A tryptophan on a strand of Rhizobium acylphosphatase was the landmark of the site addressed by this antibody Fv. Next to it lay a short loop and a helix whose face mixed hydrophobic and acidic side chains. The structures and outcomes described here were all computed, with binding predicted from a modelled interface and never measured.

The target sequence was: MTQRCERMVIDGALDSAALLPWVERHARKLGLEQTVCQADATRLILELTGPEELIDAMEIGCLLGPIDVWVDAIERSVKHG

The starting heavy and light variable domains were: VH: EVQLLESGGDLIQPGGSLRLSCAASGVTLSDYHMSWVRQAPGKGLEWVSIIGVDGRTNYADSVKGRFTISRDNSKNTLYLQMHSLRAEDTAVYYCARVHNTRFMDVWGKGTTVTVSS VL: DIVMTQSPSFLSASVGDRVTITCRASQGIRFQLAWYQQKPGKAPKLLIQAARVLKSGVPSRFSGSGSGTEFTLTISSLQPEDFATYYCQQFYKKPLTFGQGTKVEIK

Computed backbone of the complex, before any changes:
């Protein structure tokens, strides 16, 4: 499995106390290393390290995650350097 | 169990106005994005409008300026106010509950609007 | 606007066949695609969320795959109750857009 380091930007209505604990639990369940780079009411930026297939699963999880969170967009980019 | 029931569809002349209602049970509408989707006879699905939990609204270009989506929290009811109706607005109109990423996880039965020229 | 193009527009198949429906997006939409089933005279019903996650209660013979611009809905063993029209829908950006539909007929 090729390891990737990616930046994931999530935009939406993200003002939920359950969001960050859920993100940490889901990344751990998938076996991904996860760092929160920015978190506010409208934007969440994560750094994720692991196999691309598991980062894909993380993206899908964020789209379908806690019901009280509204996701408008998710963008991913490979982190260089 | 979540149920959505549309009403208010009718036969109307071009240029007319009509208000559609969508009554909800088993769900509090103000907790969800809600949408109208229409389907012309023998045609596919066309998104019409969405109202967010925050009250922001968005419309398809084909209806912008003519249709208004709204809800009345005291009646747990979604509305679509339609003005300046055209023959191409003829369709079955569905209301739908929107999952937090803008796909429709619950649909109503539909109500039929016919605009006869 | 993101144009969603389904292929084929209709197909006929026998009970038990494996059926594949393709949906193509005019630009990348990642996993932000849903599939709906609509039986004649009925409202659409959500089958698949986020390209590949079955909605609860949907039979396991349905599956979804793909990302980016190419997506597939598969029925592994077609049943008589699967006679319907299937639509894909992107939710990557507004306006939300649907494919033109694929009508599946059972022979």
């Amino acid at each position: 499995m090729t390891q990737r380091c990616e930046r994931m930007v999530i935009d939406g209505a993200l003002d939920s106390a359950a969001l960050l604990p859920w993100v940490e639990r889901h990344a751990r369940k998938l076996g991904l290393e996860q760092t929160v780079c920015q978190a506010d009411a409208t934007r969440l930026i994560l750094e994720l390290t692991g196999p691309e297939e598991l980062i894909d699963a993380m993206e899908i999880g964020c789209l379908l995650g806690p019901i009280d969170v509204w996701v408008d967009a998710i963008e991913r980019s490979v982190k260089h350097g | 169990e979540v149920q959505l029931l549309e009403s208010g569809g009718d036969l109307i002349q071009p240029g007319g106005s009509l208000r559609l209602s969508c009554a909800a049970s088993g769900v509090t509408l103000s907790d969800y994005h809600m949408s109208w989707v229409r389907q012309a006879p023998g045609k596919g699905l066309e998104w019409v409008s969405i109202i967010g939990v925050d009250g922001r609204t968005n419309y398809a270009d084909s209806v912008k300026g003519r249709f208004t989506i709204s809800r009345d929290n005291s009646k747990n009811t979604l509305y679509l106010q339609m003005h300046s109706l055209r023959a191409e607005d003829t369709a079955v109109y569905y209301c739908a509950r929107v999952h937090n990423t803008r796909f429709m996880d619950v649909w109503g039965k539909g109500t039929t609007v016919t605009v006869s020229s | 606007d993101i144009v969603m193009t389904q292929s084929p527009s209709f197909l006929s198949a026998s009970v038990g066949d494996r059926v594949t429906i393709t949906c193509r997006a005019s630009q990348g939409i990642r996993f932000q695609l849903a599939w709906y089933q609509q039986k004649p005279g009925k409202a659409p019903k959500l089958l698949i969320q986020a390209a590949r996650v079955l909605k609860s209660g949907v039979p396991s013979r349905f599956s979804g795959s793909g990302s980016g611009t190419e997506f597939t809905l598969t029925i592994s063993s077609l049943q008589p109750e699967d006679f319907a029209t299937y639509y894909c829908q992107q939710f990557y950006k507004k306006p939300l857009t649907f494919g033109q539909g694929t009508k599946v007929e059972i022979k």

Residues are numbered sequentially along each chain; those marked heavy or light belong to the antibody, and the rest to the target. At the start, heavy Y32, H33 and V53 gathered around the tryptophan, W70, while CDR-H3 reached both its strand and the helix. The light chain covered the helix from D56 to L64 and extended to E75 and R76. Each round altered the working design, the best found up to that point.

The first round combined light R52K + light Y92L. The arginine, in CDR-L2, had rested against I60, and the tyrosine, in CDR-L3, had hydrogen-bonded to E75. Predicted affinity fell, and the starting antibody stayed in place. Lysine only grazed I60, leucine could not supply the hydrogen bond, and heavy R102 lost its salt bridge to D72. New hydrogen bonds elsewhere apparently did not compensate, though the cost could not be assigned to either swap.

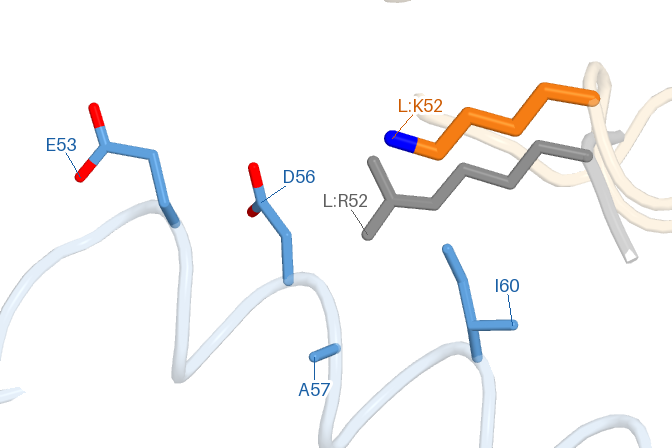
Light R52K near target D56, A57 and I60, with the old side chain in gray, the new one in orange and target residues in blue. In every panel, a dashed line is a polar contact in that particular model; the description keeps to bonds found in a majority of the models.

Round two tested heavy R102F in CDR-H3, where arginine had lain against D72, forming a salt bridge with it and a hydrogen bond to its backbone. The predicted effect was positive, and the swap entered the working design. Phenylalanine kept the packing and gave up both polar links. A surface salt bridge often yields little once its partners have paid to shed water, so a rigid ring may have covered this part of the strand more cheaply.

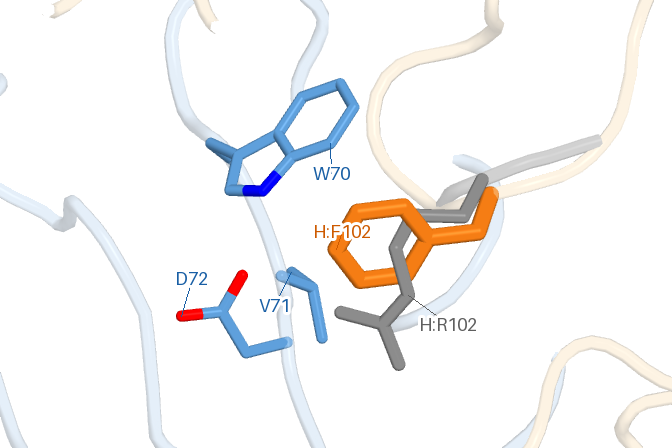
Heavy R102F beside target W70, V71 and D72.

Heavy H33W + light R52D followed, replacing a CDR-H1 histidine that touched W70 and the arginine over I60. The pair was predicted to weaken binding sharply and was discarded. The model could not place the antibody with confidence, leaving no contacts to interpret. Tryptophan may have crowded W70, or aspartate may have been unwelcome near the acidic helix.

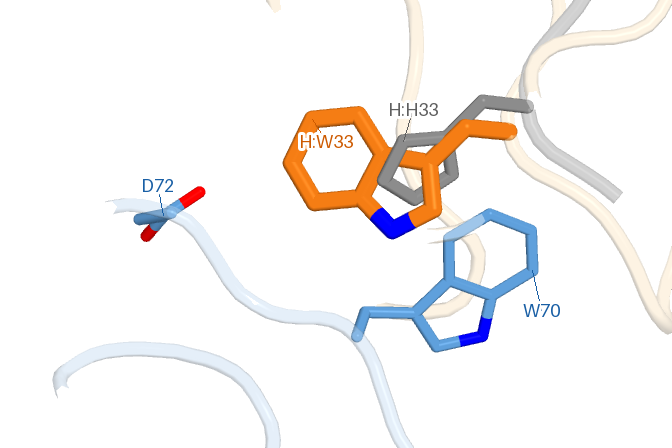
Heavy H33W with target W70 and D72.

In round four, heavy F103I + light Y92E exchanged a CDR-H3 ring lying on L64 and the tyrosine bonded to E75. This variant came out far behind in the prediction and was dropped. Isoleucine scarcely reached L64, and glutamate put a negative charge close to E75. Lost hydrophobic cover and charge repulsion were both plausible causes.

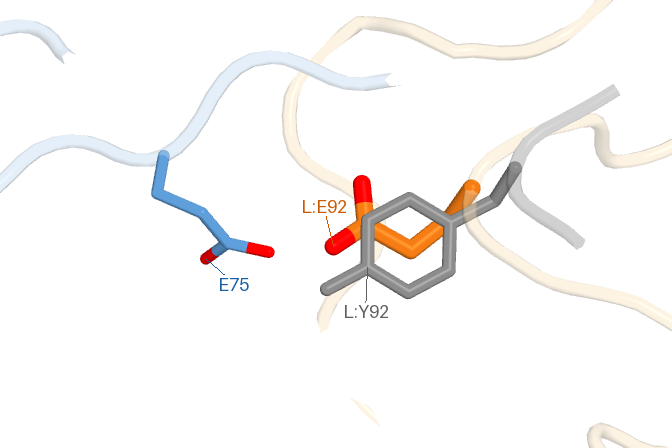
Light Y92E next to target E75.

Light R30H concerned a CDR-L1 arginine in mixed surroundings: it touched E59 and R76, forming a salt bridge with the former while sharing the charge of the latter. Predicted affinity declined, so arginine stayed. Histidine still touched both residues and hydrogen-bonded to E59, but neighbouring light F31 lost contact with that glutamate. Relief from repulsion seemingly did not repay the lost salt bridge and packing.

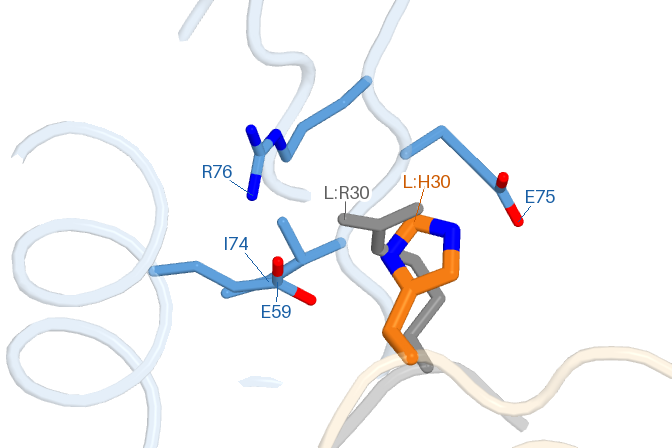
Light R30H among target E59, I74, E75 and R76.

Round six paired heavy H99R + light V53L, in CDR-H3 and CDR-L2, where both original residues leaned on L64. The predicted effect was negative, and neither was kept. Arginine merely brushed L64, I67 and W70. Leucine reached I60 as well as L64, but light A50 lost its hold on both. The larger side chain may simply have displaced a neighbour, although the arginine could equally have been responsible.

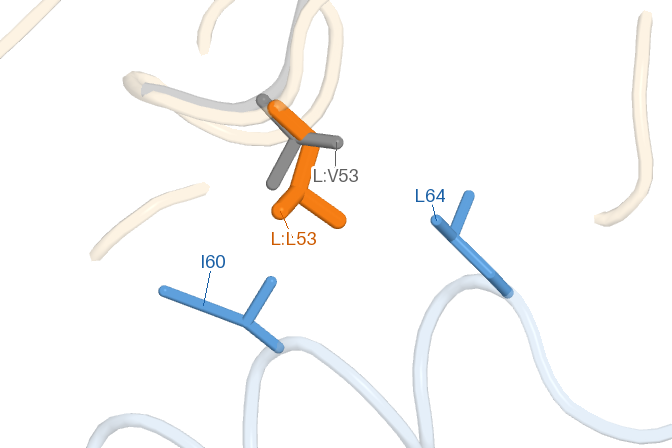
Light V53L against target I60 and L64.

Next came heavy T101W + light F31I. The CDR-H3 threonine had only lightly touched L63, W70 and V71, while the CDR-L1 phenylalanine spread across D56, E59 and I60. Predicted affinity dropped steeply, leaving the working design as it was. Tryptophan pressed on L63, V71 and I74, and isoleucine traded D56 for L63. Despite further new contacts, including a salt bridge from heavy R56 to D72, the main-chain hydrogen bond between heavy N100 and V71 disappeared. Bulk at heavy 101 may have levered the loop off the strand, though the paired swap left this uncertain.

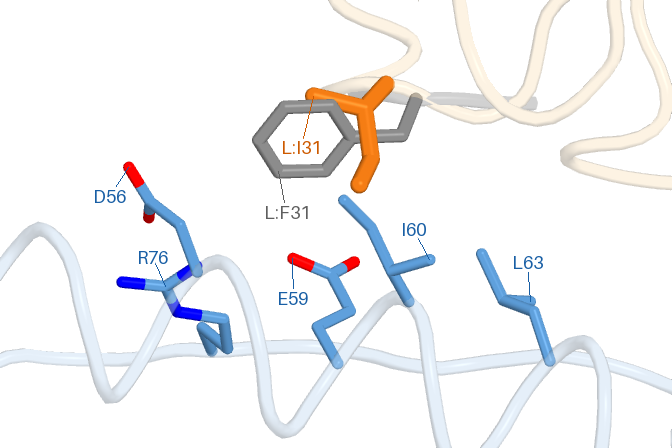
Light F31I with target D56, E59, I60 and L63.

Light F31Y, in round eight, added just a hydroxyl to the ring covering D56, E59 and I60. It was predicted to weaken binding, and phenylalanine was retained. Tyrosine preserved the packing and gained a hydrogen bond to D56, so the contacts did not explain the decline. The cost of stripping water from the hydroxyl and carboxylate was one possibility.

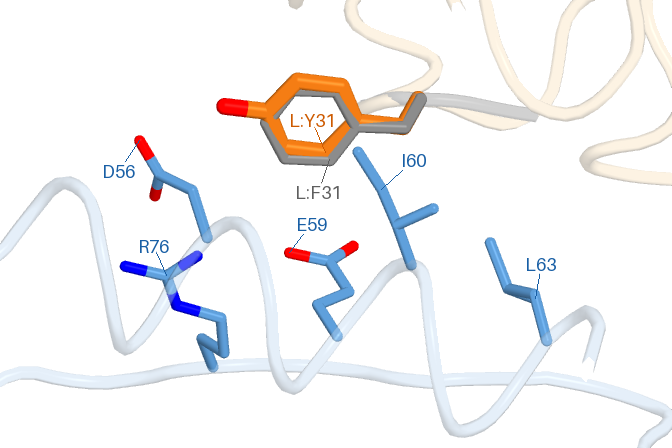
Light F31Y over target D56, E59 and I60.

Light F91Y made the same chemical change in CDR-L3, at a residue only marginally in contact with L63. The predicted effect was strongly negative, and the swap was set aside. No reliable arrangement of the complex emerged. This position often packs toward the heavy chain in antibodies, so the hydroxyl may have disturbed the support for the binding loops.

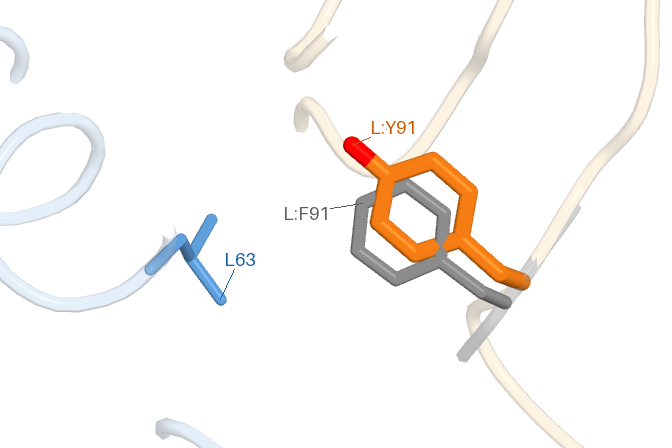
Light F91Y near target L63.

Round ten tried heavy F102Y on the ring resting against D72. Predicted affinity held about level, and the working design kept phenylalanine. Tyrosine maintained the packing and hydrogen-bonded to D72. Heavy T101 gained a bond to the L63 backbone, while heavy N100 lost one to the P66 backbone. The ring itself seemed to be the useful feature, with the polar changes roughly cancelling.

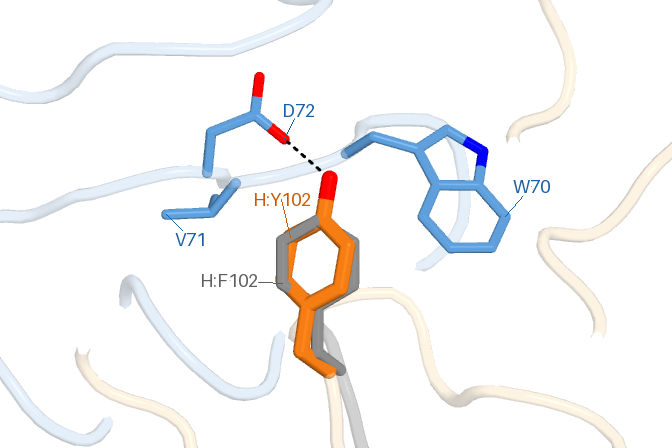
Heavy F102Y alongside target W70, V71 and D72.

Heavy N100K altered the CDR-H3 asparagine that lay on W70, hydrogen-bonded to the P66 backbone and paired its own main chain with that of V71. The variant came out about even in the prediction and was not adopted. Lysine packed against P66 in place of bonding to it, and preserved both the W70 contact and the V71 pairing. The tolerance suggested that the main chain mattered more here than the identity of the side chain.

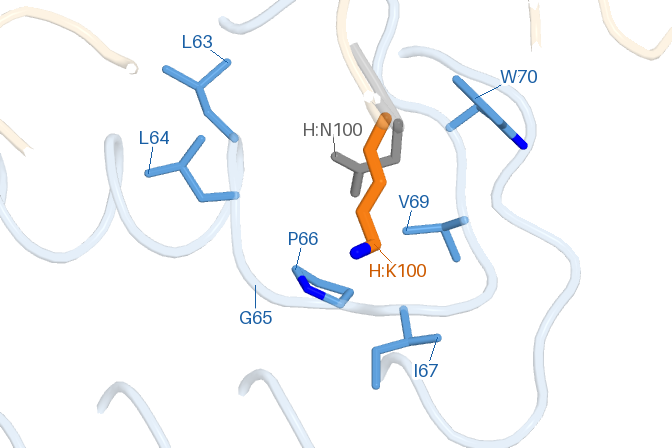
Heavy N100K by target P66, I67, V69 and W70.

Round twelve made heavy T101Y alone, at the threonine skimming L63, W70 and V71. This was predicted to weaken binding greatly, so threonine remained. Tyrosine packed on L63 and V71 and hydrogen-bonded to the C62 backbone, and heavy R56 again found D72. However, heavy F102 left D72, and the pairing of heavy N100 with V71 broke, as it had in the tryptophan variant. A large ring between helix and strand probably pushed CDR-H3 out of position.

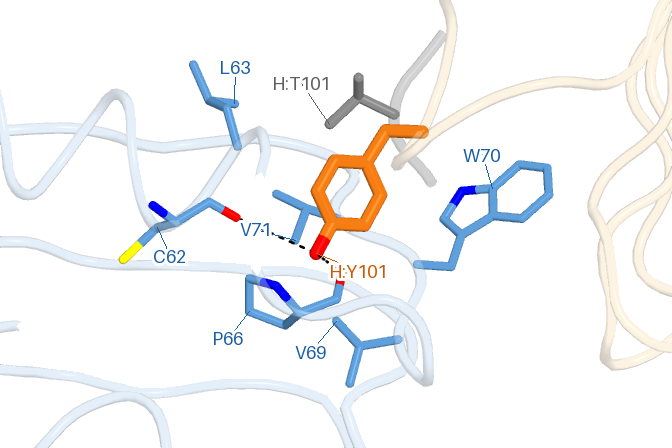
Heavy T101Y among target C62, L63, W70 and V71.

Light Y92D then replaced the tyrosine that hydrogen-bonded to E75. Predicted affinity fell a long way, and the swap went no further. Aspartate made no lasting contact with the target. It was probably too short to bridge the gap and, like glutamate earlier, carried an unsuitable charge for the neighbourhood of E75.

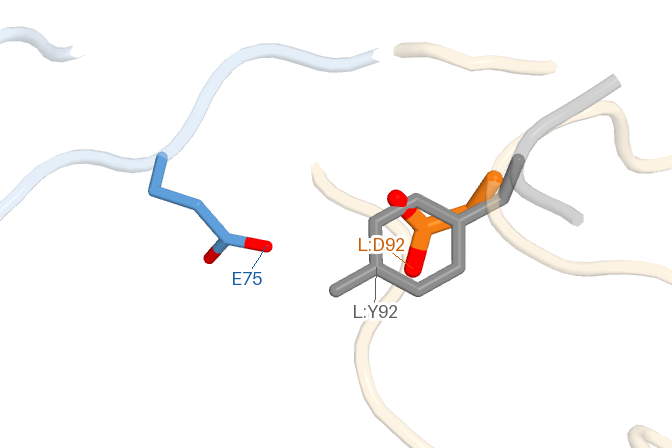
Light Y92D and target E75.

Round fourteen joined heavy H33F + heavy T57I. The histidine had lain against W70, while the CDR-H2 threonine had no regular contact with the target. The pair came out ahead in the prediction, and both were carried forward. Phenylalanine stayed on W70, and isoleucine remained clear of the target. Heavy R56 formed its salt bridge with D72, and light Y92 settled against E75. A less polar ring of modest size may have suited W70, but an indirect contribution from the isoleucine could not be excluded.

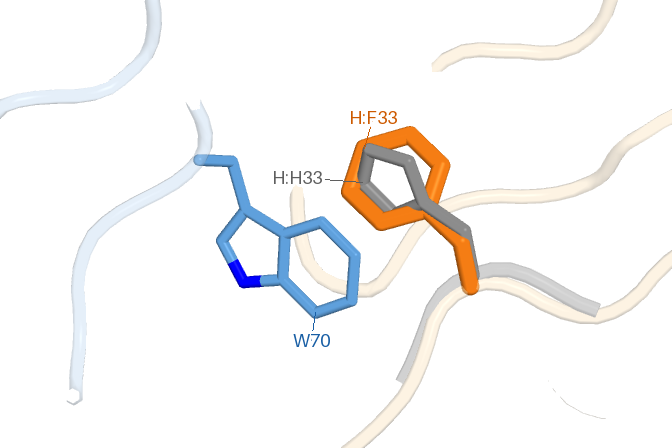
Heavy H33F against target W70.

Light R30Y revisited the arginine that paired with E59 while sitting near the like charge of R76. Predicted affinity rose, and tyrosine joined the working design. Its ring lay against E75 and R76, and it hydrogen-bonded to the R76 backbone. E59 found other partners in the main chain of light F31 and in light Q32, which also gained packing on I74. Histidine had removed the repulsion too, so the advantage probably came from the new grip on the strand and the replacement bonds to E59.

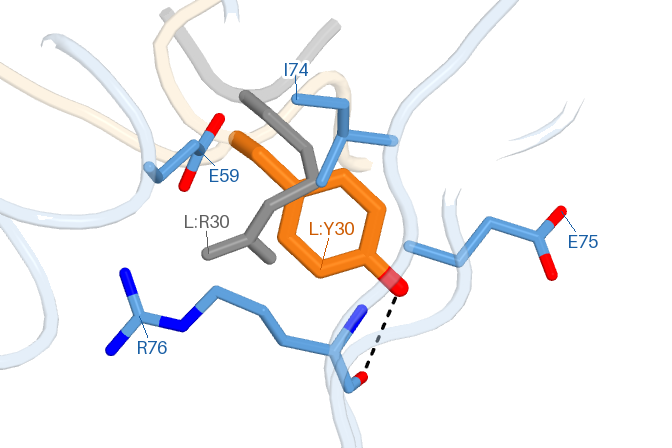
Light R30Y amid target E59, I74, E75 and R76.

Round sixteen tested light Y92M, where tyrosine by now packed on A73 and E75 besides hydrogen-bonding to the latter. The predicted effect was roughly neutral, and tyrosine was kept. Methionine only skimmed D72, A73 and I74, and light Q32 lost its bond to E59, so the contacts gave no clear reason for the tolerance. Perhaps, with light Y30 now on E75, an uncharged substitute was enough.

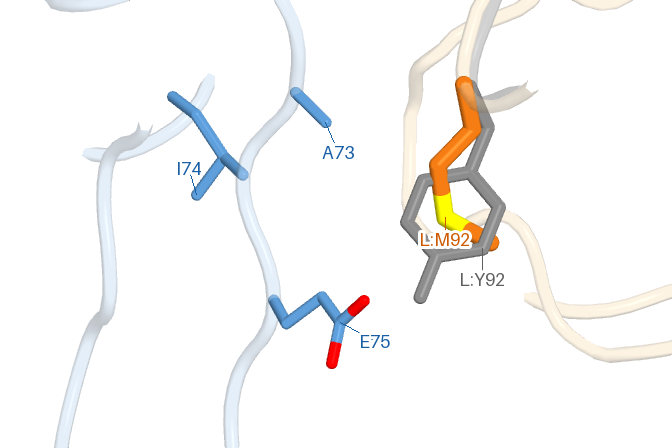
Light Y92M near target A73, I74 and E75.

The best design overall was the one from round fifteen, carrying heavy H33F + heavy T57I + heavy R102F + light R30Y. It came out far ahead of the starting antibody in the prediction, with a confidently modelled interface.

Its sequences were: VH: EVQLLESGGDLIQPGGSLRLSCAASGVTLSDYFMSWVRQAPGKGLEWVSIIGVDGRINYADSVKGRFTISRDNSKNTLYLQMHSLRAEDTAVYYCARVHNTFFMDVWGKGTTVTVSS VL: DIVMTQSPSFLSASVGDRVTITCRASQGIYFQLAWYQQKPGKAPKLLIQAARVLKSGVPSRFSGSGSGTEFTLTISSLQPEDFATYYCQQFYKKPLTFGQGTKVEIK

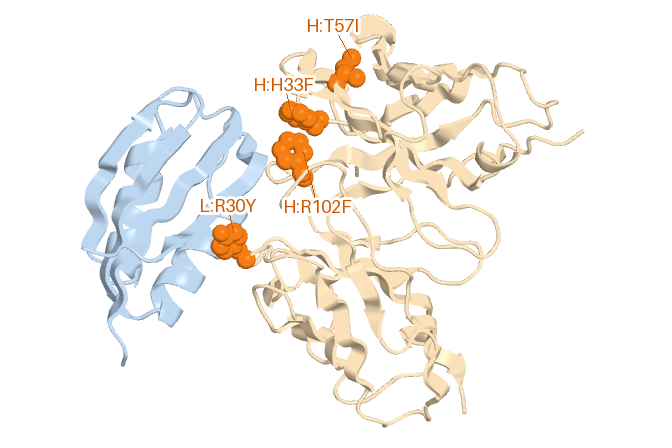
The whole final complex, with the target in pale blue, the antibody in pale orange and side chains that differ from the start as orange spheres.

Taken together, the predictions favored uncharged rings along the target's strand: phenylalanine or tyrosine at heavy 102 against D72, tyrosine at light 30 against E75 and R76, and phenylalanine at heavy 33 on W70, the last tested only with heavy I57. They also favored preserving the main-chain bond from heavy 100 to V71, which survived with asparagine or lysine there and a small residue at heavy 101. On the helix, the preferred design covered I60 and L64 with phenylalanines at light 31 and heavy 103 and small side chains at light 50 and 53, while light Q32 offered E59 a polar partner. Light 92 was best left uncharged, with tyrosine or, in the final background, methionine. The predictions disfavored acidic residues near E75, large rings at heavy 101 and added hydroxyls at light 31 or 91, and an extra hydrogen bond or salt bridge was no guarantee of higher predicted affinity.